Reshaping a nanobody against HicA

The nanobody in this study covered a patch of HicA from Syntrophobacter fumaroxidans made up of several beta strands, their neighbouring loops and one side of a helix. The middle of the patch was mostly hydrophobic, with polar and charged residues around the rim. Both the structures and the changes in binding came from computational predictions, and nothing was measured.

The HicA target: MDGCTMNEEEGLDPAQRRTLYEILENSFRAKSGWDKVEGLFRALGAGFADNGDSRIQVFLNDVVAVFHRPYTQKEIHKGALMSVKRFLIQAGVAKPGE

The starting nanobody: QVQLQESGGGVVGPGGSLRLACAFSGRTSGVVAMAWFRQTPGEERDFVAAISWTTGKTSYGDFVEGRFTITRDNAKNTVNLQMNFLKPEDTADYYCAAIALLDDGSLQLYWGQGTQVTVSS

In silico complex, binder last:
């Protein structure tokens, strides 16, 4: 977390804070990883639209993002985690950095 | 509810440019962002770009790669998408969307009718 500052940790439980730090450190690896990411987004106050297909629209702190939800309990692909990290930085949850 | 009208689609060669516009009106309370999506036949709509209606903060889909710019004009209730360096894979129906944040924290999207962009090789 040395290159990032957590700006909106209030309301996160310890597991959610760990998930956030691991995403920002590029070390997040968990079965059912998408469930943990969605839980993190909800705890941060995100709005969601889910049309019943594989995509969800997320709005957090004036930033819009769209993610593909995996069908099964699998680790999130590295590319998708980079998109999640970029979204959190854009939404001001963390400062830009490595 | 929210009425959306897109314009600016057309046919262009590879490397060309187009500027899409979307005007919205009607019940605009609760709209927090405007966005563009695109769709090819048989596929789900892909996110292209969004802009916050209050702050102007932007976000883009990964395939944009710096080639498109979303802008807003709050006085005219319009949003524009400047599309540069167009590629054949950018061929799609482009949809404007208004994104409203509801009191329960969910989002409601309102869609335009779409405008076709064709990049012929």

Residues are numbered sequentially along each chain, without an antibody numbering scheme. At the start, the binder's CDRs and part of its framework lay across HicA's F59, V64 and V66, while CDR3 reached the target loop around F48. At the rim, acidic framework residues paired with HicA's R55 and R86. Every swap below was made in the binder, and each mutant was compared with the parent, meaning the best design up to that point.

1. G105R replaced a CDR3 glycine that only grazed HicA's A46, G47 and F48. The mutant outperformed the starting design in silico and became the parent. R105 hydrogen-bonded to the backbone of target G45, and its own backbone bonded to that of F48. Nearby, the binder's L107 gained contact with target V58. Glycine is very flexible, so a residue with a side chain may have steadied CDR3 against the target loop.

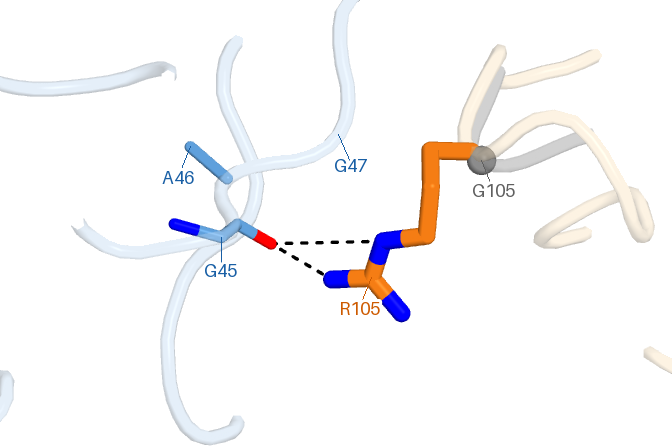
G105R beside HicA's G45, A46 and G47, with the old side chain in gray, the new one in orange and target residues in blue. Dashes in these pictures mark polar contacts in a single prediction; the text goes by what most predictions agree on, which may be fewer bonds.

2. W53L changed a CDR2 tryptophan that had no consistent contact with HicA. The mutant scored level with the parent and was not kept. Leucine found no steady partner either, which probably explains the indifference. Elsewhere, the binder's L107 picked up target Q57, and its E44 lost a contact with target D53.

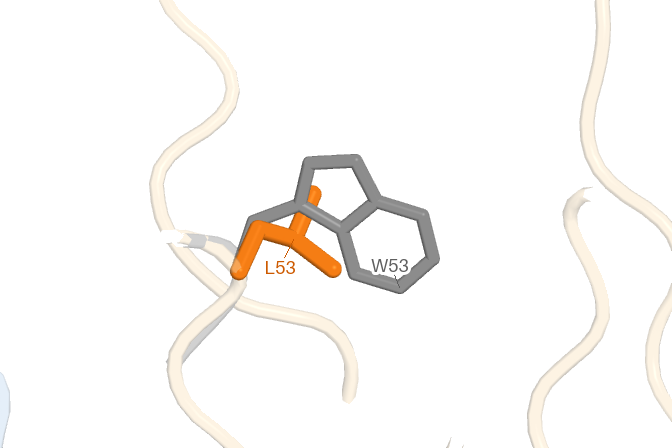
W53L, with no target residue near enough to be drawn.

3. W53L was next paired with L109N, at a CDR3 leucine that rested against HicA's Q57. Computed binding went up, and both swaps were carried into the new parent. N109 formed a hydrogen bond with Q57, which the binder's L107 also touched, while L53 stayed off the target. Since W53L alone had made no difference, L109N was the likely source of the gain. An amide can answer glutamine's polar tip in a way that leucine cannot.

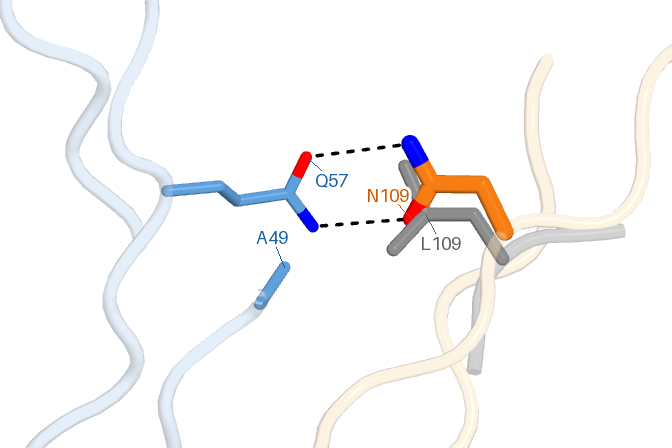
L109N near HicA's A49 and Q57.

4. N109D turned the amide that bonded to target Q57 into a carboxylate of similar size. The mutant ranked about even with the parent, so asparagine stayed. D109 kept the hydrogen bond, suggesting that either short polar side chain could serve. The binder's E44 and D46 lost their salt bridges to HicA's R55 with no net predicted cost, so those pairings may have been dispensable.

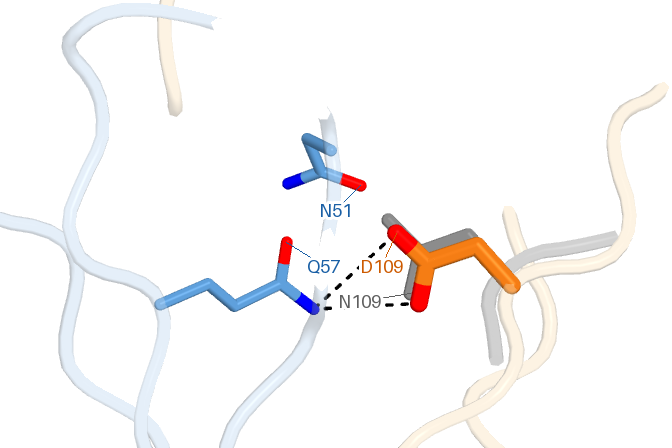
N109D near HicA's N51 and Q57.

5. T58G and N109Q came together. T58, in CDR2, had used its backbone to hydrogen-bond to HicA's Q90, and N109 had bonded to target Q57. The pair underperformed the parent in silico. Q109 still reached Q57, but G58 had no lasting contact, although the binder's K57 now touched target V63. Glycine may have loosened CDR2, or the longer glutamine may have fitted less well. The two effects could not be separated.

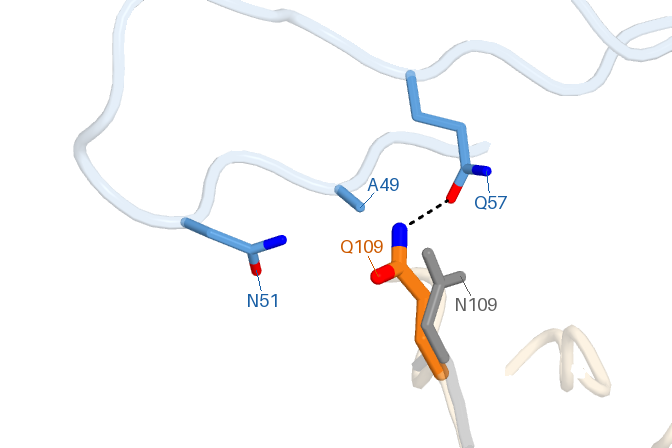
N109Q with HicA's A49, N51 and Q57.

6. I99R put a long, charged side chain in place of a CDR3 isoleucine that sat against HicA's V64. The mutant scored far below the parent. No reliable binding arrangement emerged, leaving no new contacts to inspect. Arginine was probably a poor match for this hydrophobic centre, where it would need extra room and a partner for its charge.

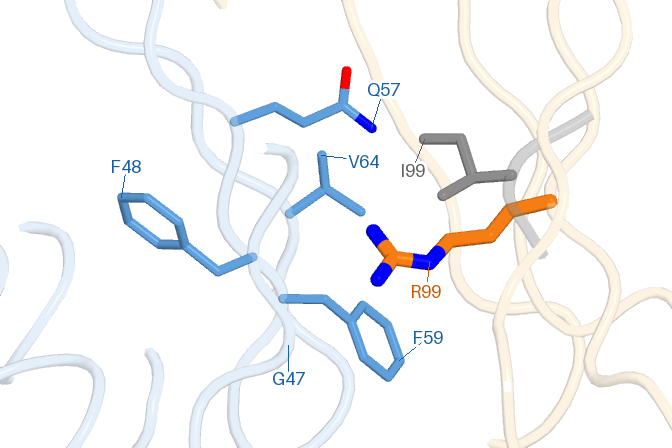
I99R overlaid on the parent's pose, with HicA's G47, F48, Q57, F59 and V64.

7. T55V exchanged a hydroxyl for a methyl group on a CDR2 threonine that leaned on HicA's D62. Computed binding was essentially unchanged, and the parent was retained. V55 touched the same aspartate. The binder's S52 lost its hydrogen bond to that residue, but its T54 formed one and its K57 also made contact. The loop seemed able to trade one donor for another.

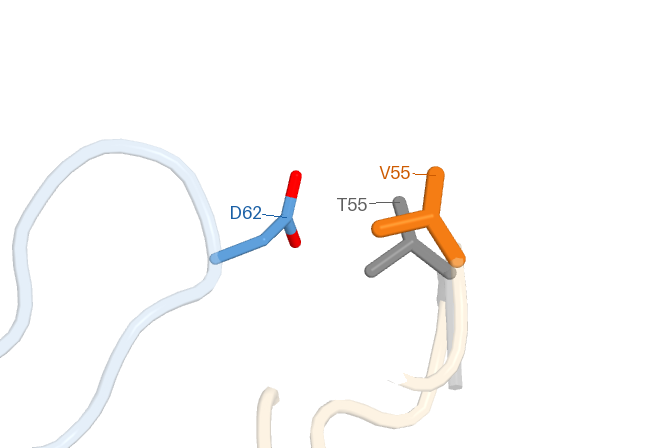
T55V next to HicA's D62.

8. L107I was combined with N109T. L107 had spread across HicA's G47, F48, A49, Q57, V58 and F59, with a backbone-to-backbone hydrogen bond to F48, while N109 had bonded to Q57. This mutant ranked far worse than the parent. Yet I107 and T109 kept all of those partners, so the contacts did not explain the drop. Both new side chains branch close to the backbone and might have strained CDR3, but neither was tested alone.

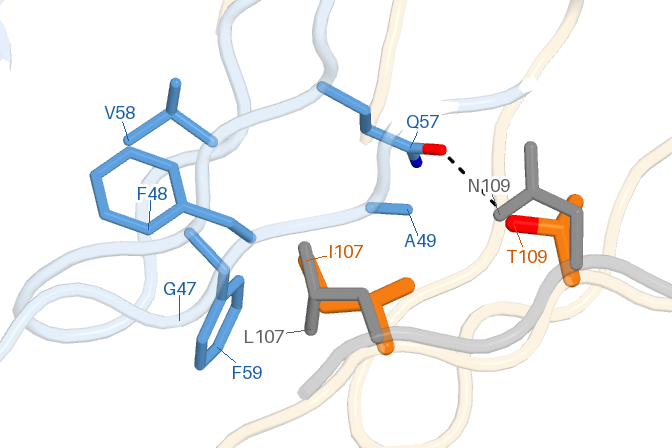
L107I and N109T among HicA's G47, F48, A49, Q57, V58 and F59.

9. V32A shortened a CDR1 valine that touched HicA's F59, and the accompanying S59K lengthened a CDR2 serine that hydrogen-bonded to the backbone of target V64. Computed binding fell sharply, and the mutant could not be placed on HicA with confidence. Alanine may have left a gap beside the aromatic ring, and lysine may have been too long for the serine's niche. Either could have been responsible.

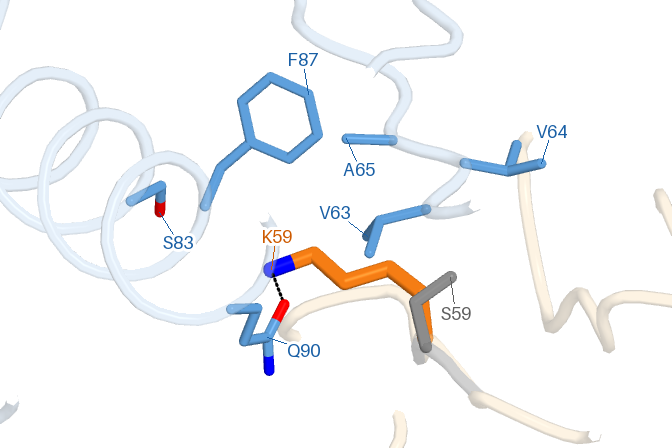
S59K with HicA's V63, V64, A65, S83, F87 and Q90.

10. S106N altered a CDR3 serine that just brushed HicA's F48. The swap was expected neither to help nor to hurt, and it was left behind. Asparagine made the same glancing contact, so its amide apparently had little to work with. Next door, the binder's R105 moved its hydrogen bond from the backbone of target G45 to that of R42, while still lying against G45.

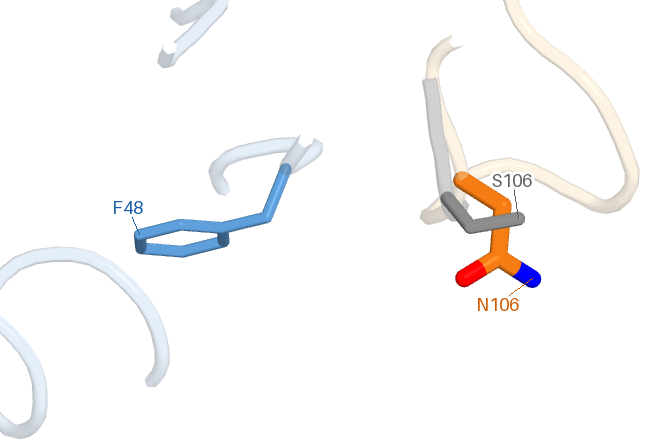
S106N beside HicA's F48.

11. A50F and R105L were tried jointly. A50, in CDR2, had nestled against HicA's V64, and R105 had bonded to the backbone at target G45 and F48. The mutant underperformed the parent by a wide margin in silico, and its position on HicA was uncertain. A phenyl ring could easily have overfilled the space an alanine occupied, although the loss of arginine might also have contributed.

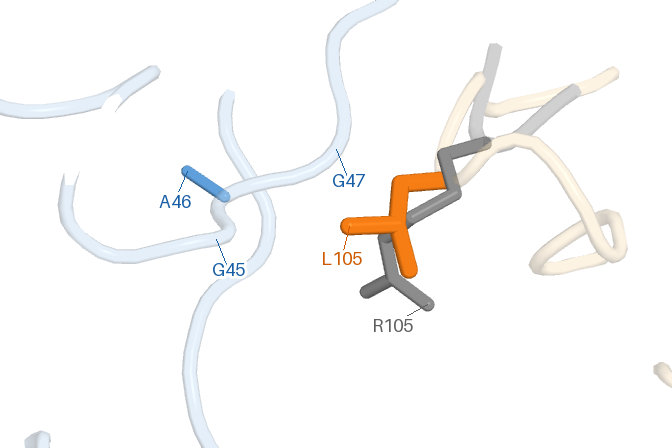
R105L near HicA's G45, A46 and G47.

12. S59I, on its own, replaced the serine that bonded to the backbone of HicA's V64. It scored far below the parent and gave no trustworthy model of the complex. Isoleucine is bulkier than serine and has no hydroxyl to offer a backbone group. Together with the mutant carrying S59K, this suggested that the binder needed something small and polar here.

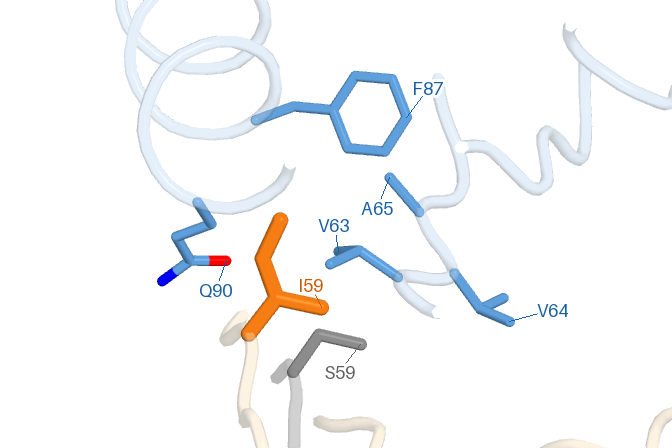
S59I with HicA's V63, V64, A65, F87 and Q90.

13. A50I enlarged the alanine facing HicA's V64, while S106M replaced the serine at the fringe of target F48. The combination was expected to hurt binding badly, and no dependable pose was found. Both mutants that enlarged binder position 50 had now lost their footing, which pointed to crowding against V64. Each carried a second swap, however, so this remained an inference.

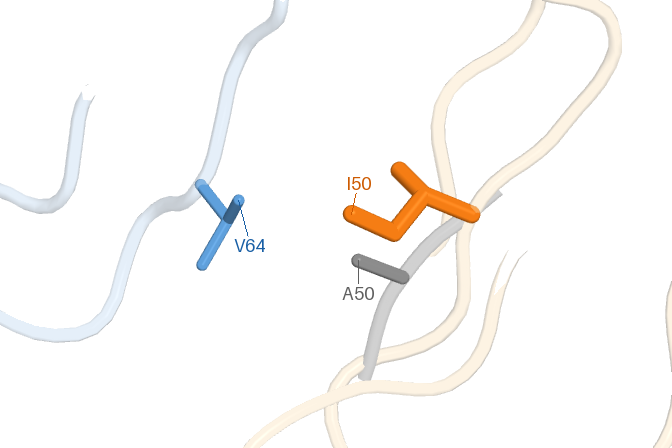
A50I facing HicA's V64.

14. R105F put an aromatic ring in place of the arginine that bonded to the backbone of HicA's G45 and F48. The mutant ranked alongside the parent, which kept its arginine. F105 gave up the bond to G45 but preserved the backbone pairing with F48. Neither the positive charge nor the G45 bond therefore seemed essential, and a large side chain that supported the backbone pairing may have been enough.

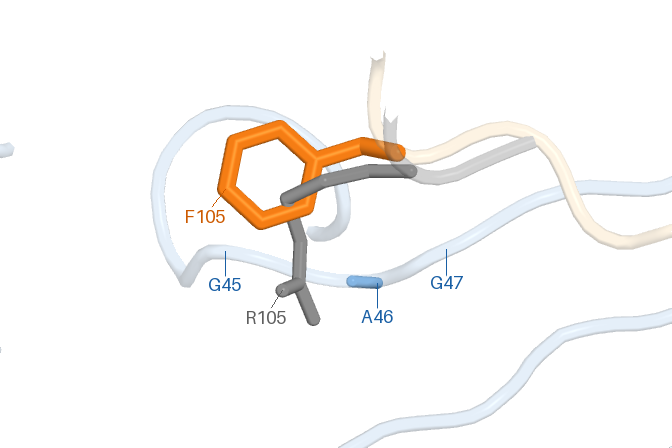
R105F beside HicA's G45, A46 and G47.

15. V32L enlarged the valine touching HicA's F59, and R105S shrank the arginine bonded to the loop at target G45 and F48. Computed binding went down. L32 still met F59, but S105 only skimmed the loop, much as the original glycine had, and the binder's L107 lost target V58. New contacts from binder K57, S59 and N109 to target V63, V64 and N51, respectively, did not make up the difference. A looser CDR3 was a plausible cause, though V32L could have shared the blame.

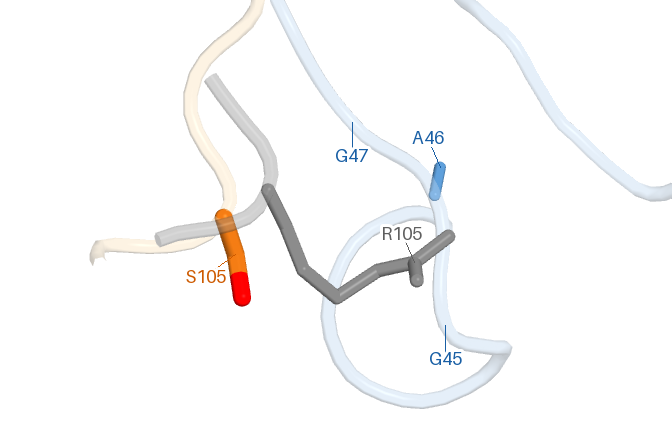
R105S near HicA's G45, A46 and G47.

16. L101T changed a CDR3 leucine lying against HicA's F59, and R105L again replaced the arginine bonded to target G45 and F48. The mutant ranked worse than the parent. L105 touched G45 and kept the backbone bond to F48, but T101 no longer held on to the target. The binder's L107 also slipped off target Q57 and V58, while its S59 gained contact with target V64. Thinner hydrophobic cover around HicA's F59 may have been the problem, but the swaps were not tested separately.

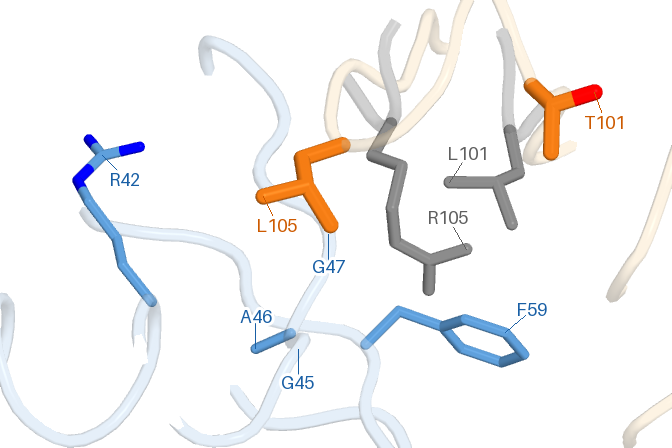
R105L and L101T with HicA's R42, G45, A46, G47 and F59.

The best design overall was the third mutant, carrying G105R, W53L and L109N. It ranked far better than the starting nanobody in silico, and its predicted interface was of moderate confidence.

The final nanobody: QVQLQESGGGVVGPGGSLRLACAFSGRTSGVVAMAWFRQTPGEERDFVAAISLTTGKTSYGDFVEGRFTITRDNAKNTVNLQMNFLKPEDTADYYCAAIALLDDRSLQNYWGQGTQVTVSS

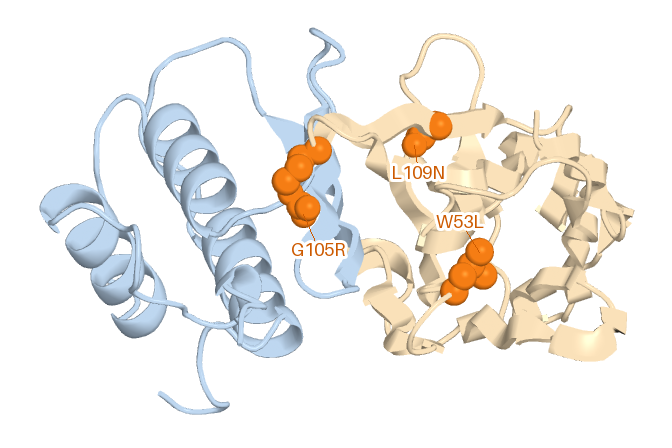
The whole final complex, with HicA in pale blue, the binder in pale orange and side chains that differ from the start as orange spheres.

For this face of HicA, the predictions favored a snug hydrophobic centre. The binder's V32, L101 and L107 covered target F59, its F47, A50 and I99 met V64, and its F37 and F47 met V66. Around that centre, they favored a large residue at binder position 105, arginine or phenylalanine, with its backbone paired to target F48. A short polar residue at 109, asparagine or aspartate, suited target Q57, and serine at 59 suited the backbone of target V64. Binder positions 53, 55 and 106 each tolerated a substitution with no predicted gain.

The clearest things to avoid, by these predictions, were arginine at binder position 99 and a bulky hydrophobic residue at 59. Paired swaps added more tentative warnings against enlarging A50, shrinking the residues at 101 or 105, putting glycine at 58, and introducing branching next to the backbone at 107 and 109.